User: The target is an HPt domain-containing protein from Ferruginibacter.

Target sequence: MYEAPITIDLSYLYSLTGGDKTFEHMLLTSTVMEVDIMVSGLKAAWESEEPAGIRKYAHSLVSVSAIAGMQQVEGWSRIIDQDFADGKFHPELTELVDNIIASWPAAKSQLEAVIADATSEAGISD

Starting nanobody, numbered sequentially along the chain: QVQLQESGGGLVQAGGSLRLSCAASGSISNFRVSGWYRQAPGKQREFVAISNRVLRGYAGSVKGRFTISRDNAKNTVYLQMNSLEPEDTAVYYCNVIHYATRYWGQGTQVTVSA

Here is the predicted structure of the unmutated complex.
Amino acid sequence: MYEAPITIDLSYLYSLTGGDKTFEHMLLTSTVMEVDIMVSGLKAAWESEEPAGIRKYAHSLVSVSAIAGMQQVEGWSRIIDQDFADGKFHPELTELVDNIIASWPAAKSQLEAVIADATSEAGISD
Amino acid sequence: QVQLQESGGGLVQAGGSLRLSCAASGSISNFRVSGWYRQAPGKQREFVAISNRVLRGYAGSVKGRFTISRDNAKNTVYLQMNSLEPEDTAVYYCNVIHYATRYWGQGTQVTVSA
Repeated sequence: MYEAPITIDLSYLYSLTGGDKTFEHMLLTSTVMEVDIMVSGLKAAWESEEPAGIRKYAHSLVSVSAIAGMQQVEGWSRIIDQDFADGKFHPELTELVDNIIASWPAAKSQLEAVIADATSEAGISD
Repeated sequence: QVQLQESGGGLVQAGGSLRLSCAASGSISNFRVSGWYRQAPGKQREFVAISNRVLRGYAGSVKGRFTISRDNAKNTVYLQMNSLEPEDTAVYYCNVIHYATRYWGQGTQVTVSA
């Protein structure tokens, strides 16, 4: 179904962190964890045809996708968020939902590689 | 729109402790990232402490002395500062990431006398 990975552009994230590698690591790790949750939630809500849940996760994905540099996911999520505002199920948006779900595993792997680089250079403690 | 208000700064003798608070206002969900920065006169703003849901990070100069924490029910971030040194004198700023936007507080003065 999905044949090509999405583009990840972290320039916005770097503008927020200003070259601070510890902040970068913290924001990246938080972002990956949140997208994981939101994509899983979107998938479950879509399968249940639950308009409120679908919109909730699409709405959350807009901001977290912007931070993660996933402009395509941000765009798809924005359309779902807008169209589900009426509280009705919109099956015509199936392709957008499928694109979000299908693109995340590869995008996650790319972000995890960036996190691994940042970990070796950051003074992170628990 | 998030507004942040720091409190808890003041004058303290070396070796003392202070706890800074950063309360968020408005309609808000959990912060993705919360942090503290400081700026001494004539210096650039520098990192002090940062956290997300799982991890915390500290500048080397404060590690072991400062602890960042948060109370999600009150939308408040804390910085516990122990064993304060004169070199910790600065204006302390909190910041958070809420959704995709970084917000800063106006700062609170911490002065550590010898």

Every structure and binding outcome here is computed, and none is measured.

In the first trial, does I28S in the binder's CDR1 gain or lose affinity?

Reply: Neither; predicted affinity is about the same. Neither isoleucine nor serine makes steady contact with the target here, which probably explains the tolerance. The starting design remains the template.

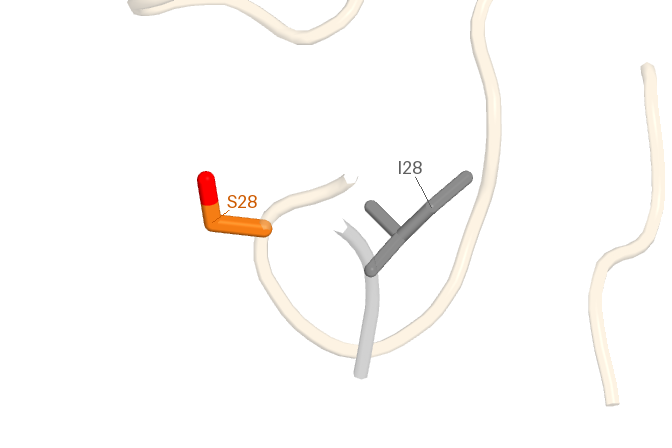
I28S has no target residue close enough to draw; close-ups show old side chains in gray, new ones in orange and target residues in blue. Each close-up shows one of several predicted models, with close polar atoms joined by dashes; the text follows the consensus of the predictions, so the two can differ.

User: What verdict would you give R56T in CDR2 with T101D in CDR3?

Reply: Unfavourable; predicted binding goes down. In the template, R56 shares a backbone-to-backbone hydrogen bond with target S125, and T101 grazes target Y12. The variant cannot be placed confidently, so its contacts offer no explanation. Both substitutions are dropped.

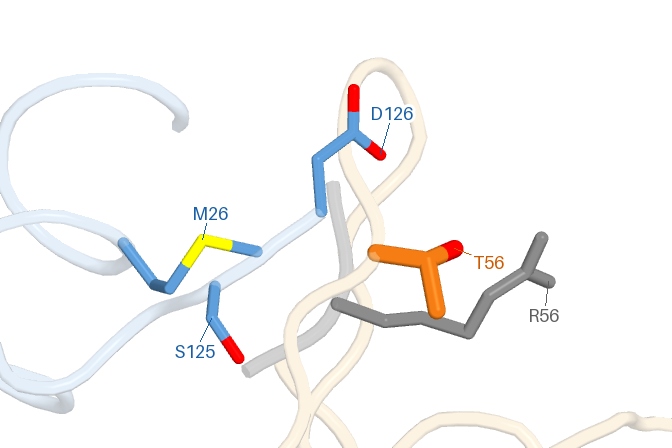
R56T with target M26, S125 and D126.

User: Is complex formation favoured or disfavoured by I50L in CDR2?

Reply: Favoured, in the prediction. I50 packs against target F23 and M26. Leucine keeps both and adds target T22, while binder L55 picks up target T29. Leucine is just as large but branches farther from the backbone, which seems to fit this mostly hydrophobic helix face better. This becomes the template.

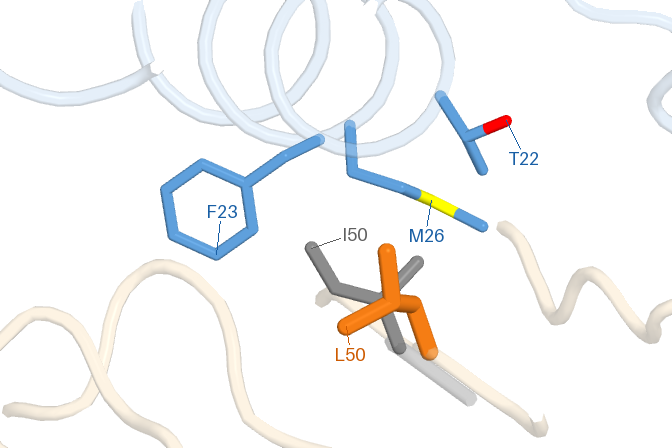
I50L with target T22, F23 and M26.

User: How do L55F and G57A, both in CDR2, alter the interaction?

Reply: The modelled interaction is greatly diminished. L55 rests on target M26 and T29, and G57 brushes target M26 and I124. Both substitutions add bulk, but no reliable pose emerges to show whether crowding is the cause. The template stays.

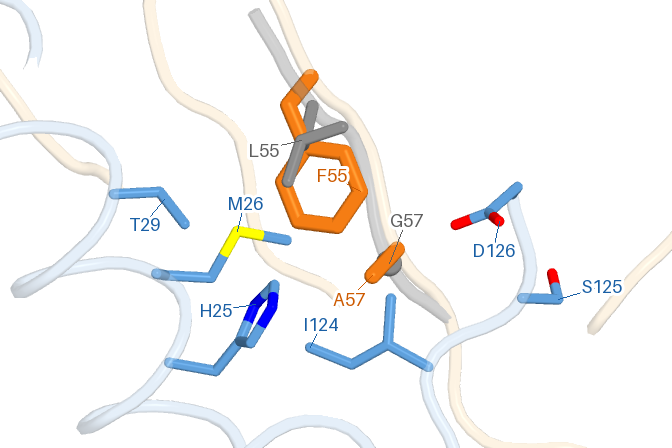
L55F and G57A, overlaid on the template's pose, with target M26, T29 and I124.

User: Does R53S with R56T, also in CDR2, gain or lose affinity?

Reply: It is predicted to lose a great deal. R53 lies against target M33, while R56 only skims target M26, I124 and S125. The variant's placement is uncertain. Removing two long, positive side chains may cost packing and attraction to an acidic target, but their effects cannot be separated. Neither substitution is kept.

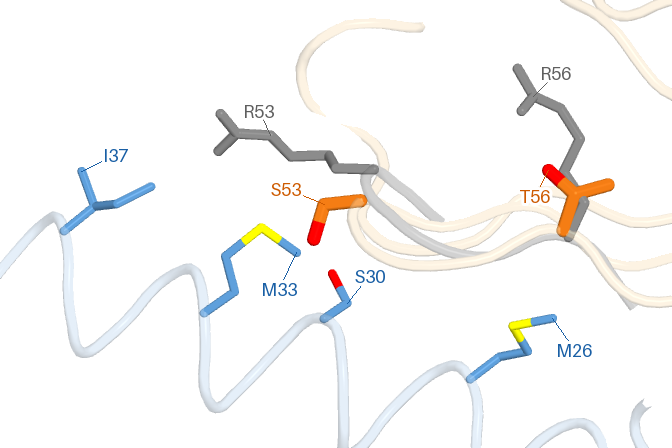
R53S and R56T, overlaid on the template's pose, with target M26, S30, M33 and I37.

User: What is your verdict on Y99H with T101V in CDR3?

Reply: Strongly unfavourable; predicted binding falls sharply. Y99 packs against target S63, and T101 has no lasting contact. With no dependable pose for the variant, the loss goes unexplained. The template is unchanged.

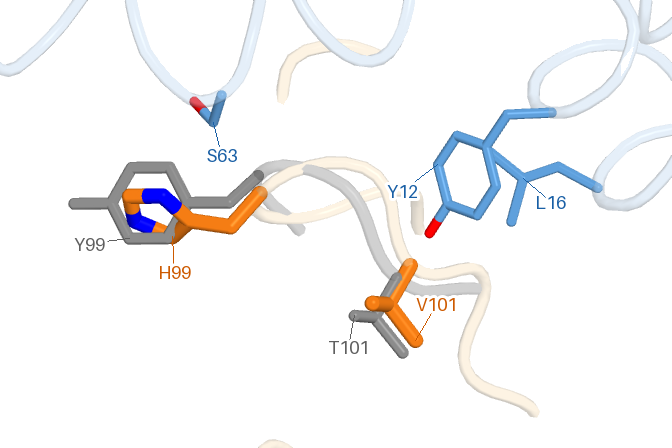
Y99H and T101V, overlaid on the template's pose, with target Y12, L16 and S63.

User: Is the complex favoured by R32L in CDR1 with G57T in CDR2?

Reply: Strongly favoured, as modelled. R32 forms a salt bridge with target E34 and a hydrogen bond with target S63. Leucine gives these up, but keeps the backbone hydrogen bond to target S30 and the packing on E34 and V64, and adds packing on L27 and S30. T57 rests on target M26, which glycine only brushed.

Meanwhile, binder R53 takes over the salt bridge to target E34 and reaches target I37. The binder plausibly benefits from adding nonpolar contact while retaining a charge pair, though neither substitution can take sole credit. Both enter the template.

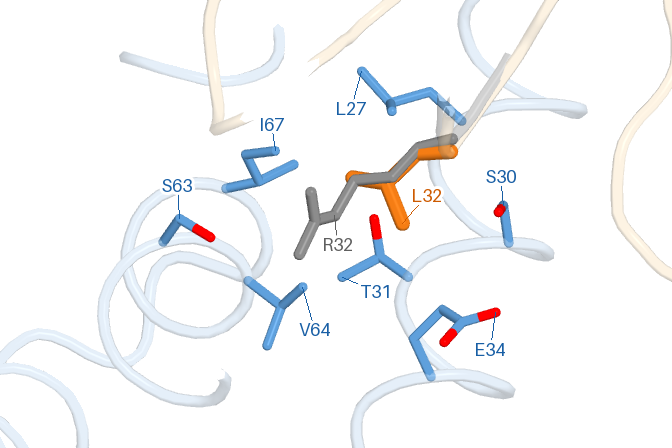
R32L with target L27, S30, E34, S63 and V64.

User: How do N95W and R102M in CDR3 change the interaction?

Reply: It is diminished in the prediction. Tryptophan packs on target F23, which N95 hardly reaches. Methionine lies against target L16, but lacks R102's hydrogen bond to that residue's backbone and its packing on F23. The binder shifts, and its L32 loses target L27 and S30. The added hydrophobic contact apparently fails to compensate, and the template stands.

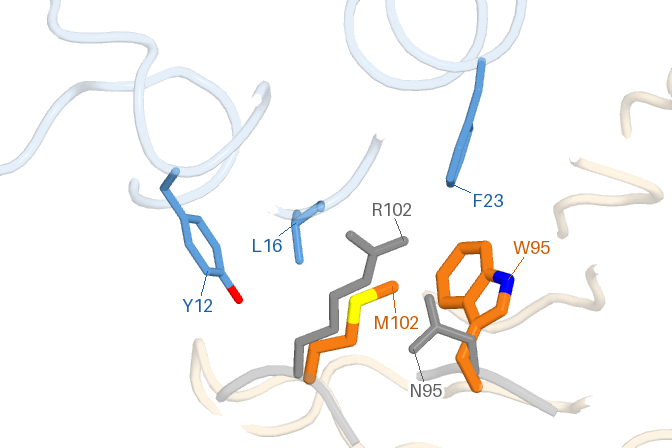
R102M and N95W, with the old binder overlaid on the new pose, beside target Y12, L16 and F23.

User: Does L32R in CDR1 with S51F in CDR2 gain or lose affinity?

Reply: It loses heavily in predicted affinity. The restored arginine pairs with target E34, hydrogen-bonds to T31 and touches I67, but gives up leucine's packing on L27, S30 and V64. Binder R53 also loses target I37. F51, like serine, scarcely touches target M26. This fits a preference for leucine at 32, although the bulky phenylalanine could also be responsible. Both are discarded.

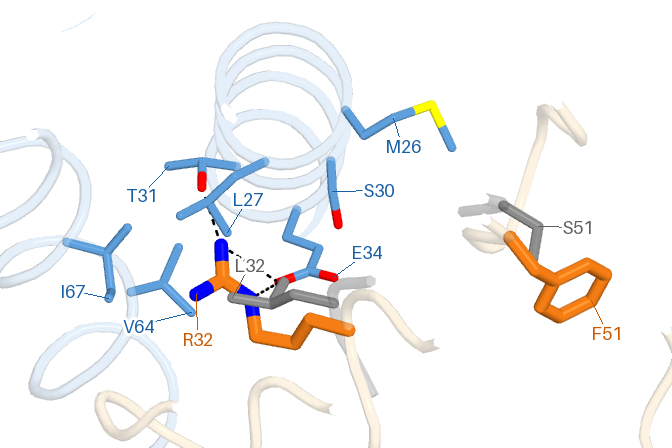
L32R and S51F with target M26, L27, T31, E34 and I67.

User: What verdict would you give N52E in CDR2 with R102L in CDR3?

Reply: Very unfavourable; computed binding drops steeply. N52 fits against target M26, S30 and M33 and hydrogen-bonds to T29, while R102 holds target L16 and F23. The variant has no trustworthy pose. A charge in a snug site could hurt, as could leucine's inability to replace arginine's hydrogen bond. The template stays.

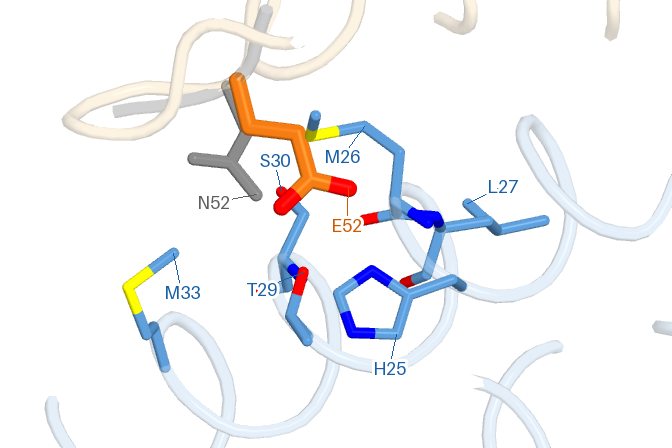
N52E, overlaid on the template's pose, with target M26, T29, S30 and M33.

User: Do N52S and L55I in CDR2 favour or disfavour the complex?

Reply: Neither; predicted formation is essentially unaffected. Serine gives up asparagine's contacts but hydrogen-bonds to target S30. I55 keeps leucine's contact with target M26 and adds T29. Binder L32 and R53 lose some contact, so gains and losses may cancel. The template keeps N52 and L55.

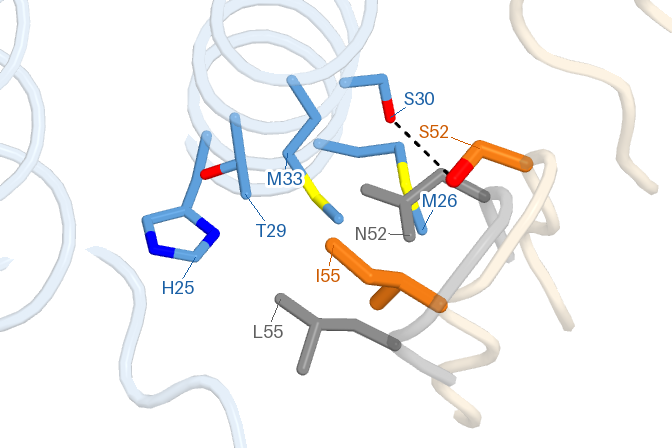
N52S and L55I with target M26, T29, S30 and M33.

User: How do L32H in CDR1 and S51Y in CDR2 alter the interaction?

Reply: The predicted interaction is much diminished. Histidine trades leucine's contacts for target S63, and tyrosine loses serine's faint touch on target M26. The binder moves, taking its V33 off target F23, M26 and L27. Leaving that hydrophobic patch probably matters, whichever substitution causes it. Neither is retained.

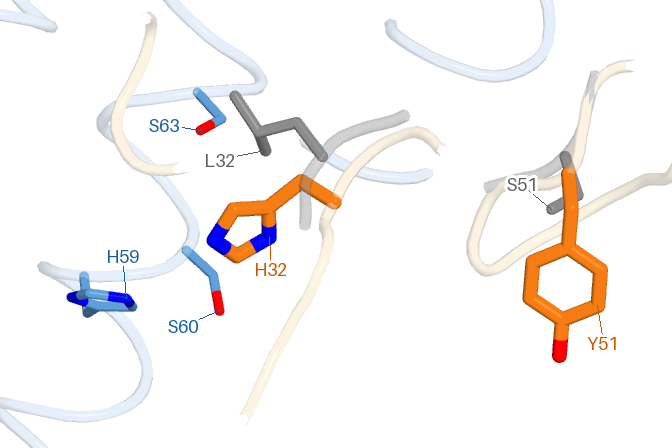
L32H and S51Y, with the old binder overlaid on the new pose, beside target H59, S60 and S63.

User: Does V33L in CDR1 with Y99G in CDR3 gain or lose affinity?

Reply: It gains predicted affinity. Leucine meets the same target residues as valine, F23, M26 and L27, and its extra carbon may fill that patch better. Glycine only skims target S63 and I67, giving up tyrosine's packing on S63. Binder L32 and A100 also lose target V64 and I67 respectively, so the contacts alone do not explain the gain. This is the new template.

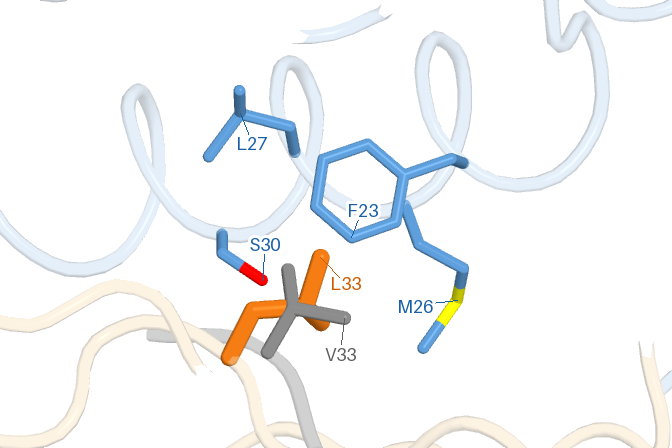
V33L with target F23, M26, L27 and S30.

User: What is the verdict on R53E in CDR2?

Reply: Strongly unfavourable; predicted binding plunges. R53 packs on target M33 and I37 and forms the salt bridge with E34. Glutamate loses all of this and hydrogen-bonds to target H59 instead, while binder Y37 loses packing on target D20. This substitution comes alone, so the loss traces to position 53, probably through repulsion from E34 and lost packing. The template keeps arginine.

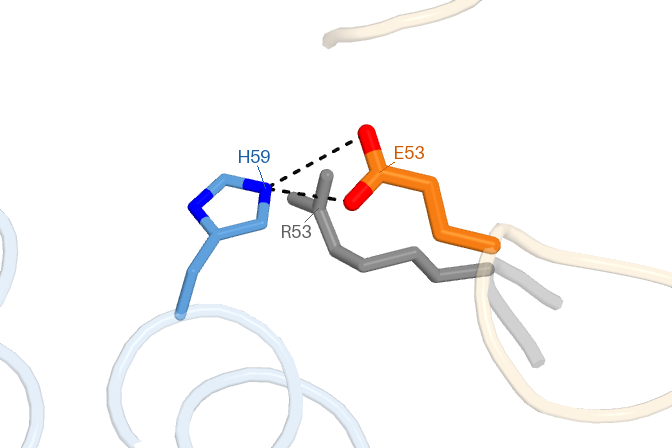
R53E, with the old binder overlaid on the new pose, beside target H59.

User: Is the complex favoured or disfavoured by L33I in CDR1 with T101S in CDR3?

Reply: Favoured, by prediction. Isoleucine covers target F23, M26 and L27 as leucine does, and serine grazes target Y12 as threonine does. Binder L32 loses target L27 and its backbone hydrogen bond to S30, and binder Y37 loses packing on target D20. A better shape at 33 is possible, but the contacts do not show why the pair helps. Both join the template.

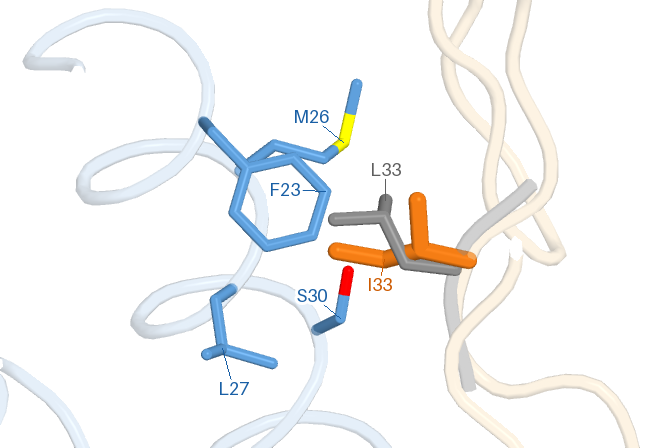
L33I with target F23, M26, L27 and S30.

User: How do S51V in CDR2 and G99I in CDR3 alter the interaction?

Reply: It is greatly diminished in the model. V51 has only serine's marginal contact with target M26. I99 brushes target S63, where glycine brushes both S63 and I67. These small differences do not explain the loss; branched side chains may strain the loops. The template is unchanged.

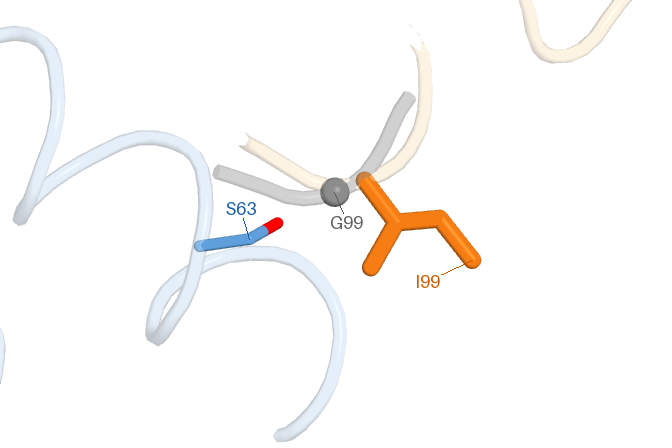
G99I with target S63.

User: Which design is best overall, and what does this target want from a binder?

Reply: The best carries R32L, V33I, I50L, G57T, Y99G and T101S. It is predicted to bind far better than the start, with a confidently modelled interface.

Final sequence: QVQLQESGGGLVQAGGSLRLSCAASGSISNFLISGWYRQAPGKQREFVALSNRVLRTYAGSVKGRFTISRDNAKNTVYLQMNSLEPEDTAVYYCNVIHGASRYWGQGTQVTVSA

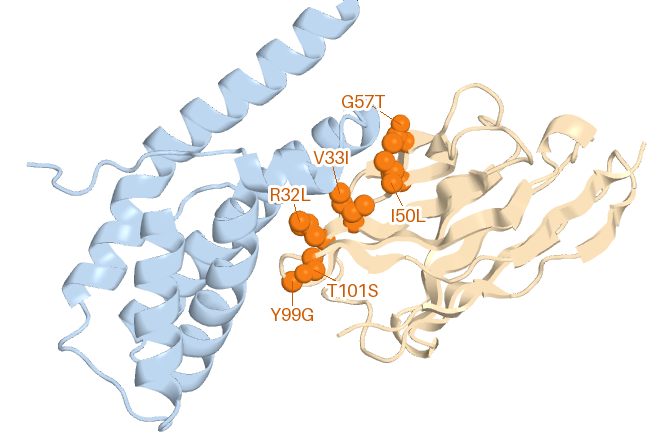
The final complex, with the target pale blue, the binder pale orange and side chains that differ from the start as orange spheres.

The predictions favour aliphatic side chains on the target helix bearing F23, M26 and L27. Binder I33 and L50 cover this patch, flanked by binder L32, F47, V54, T57 and I97. Around it, they favour a positive R53 facing target E34, a small neutral polar residue at 52 near target S30, and R102 bonding to the backbone of target L16. Binder Y37 and the backbone of A100 add hydrogen bonds to target D20 and Y12. Small residues appear to suit binder positions 99 and 101.

The clearest thing to avoid is a negative charge at 53. The predictions also disfavour variants that enlarge S51, replace R102, carry R56T, put glutamate at 52 or swap L32 for arginine or histidine, though each of these appears only alongside another substitution.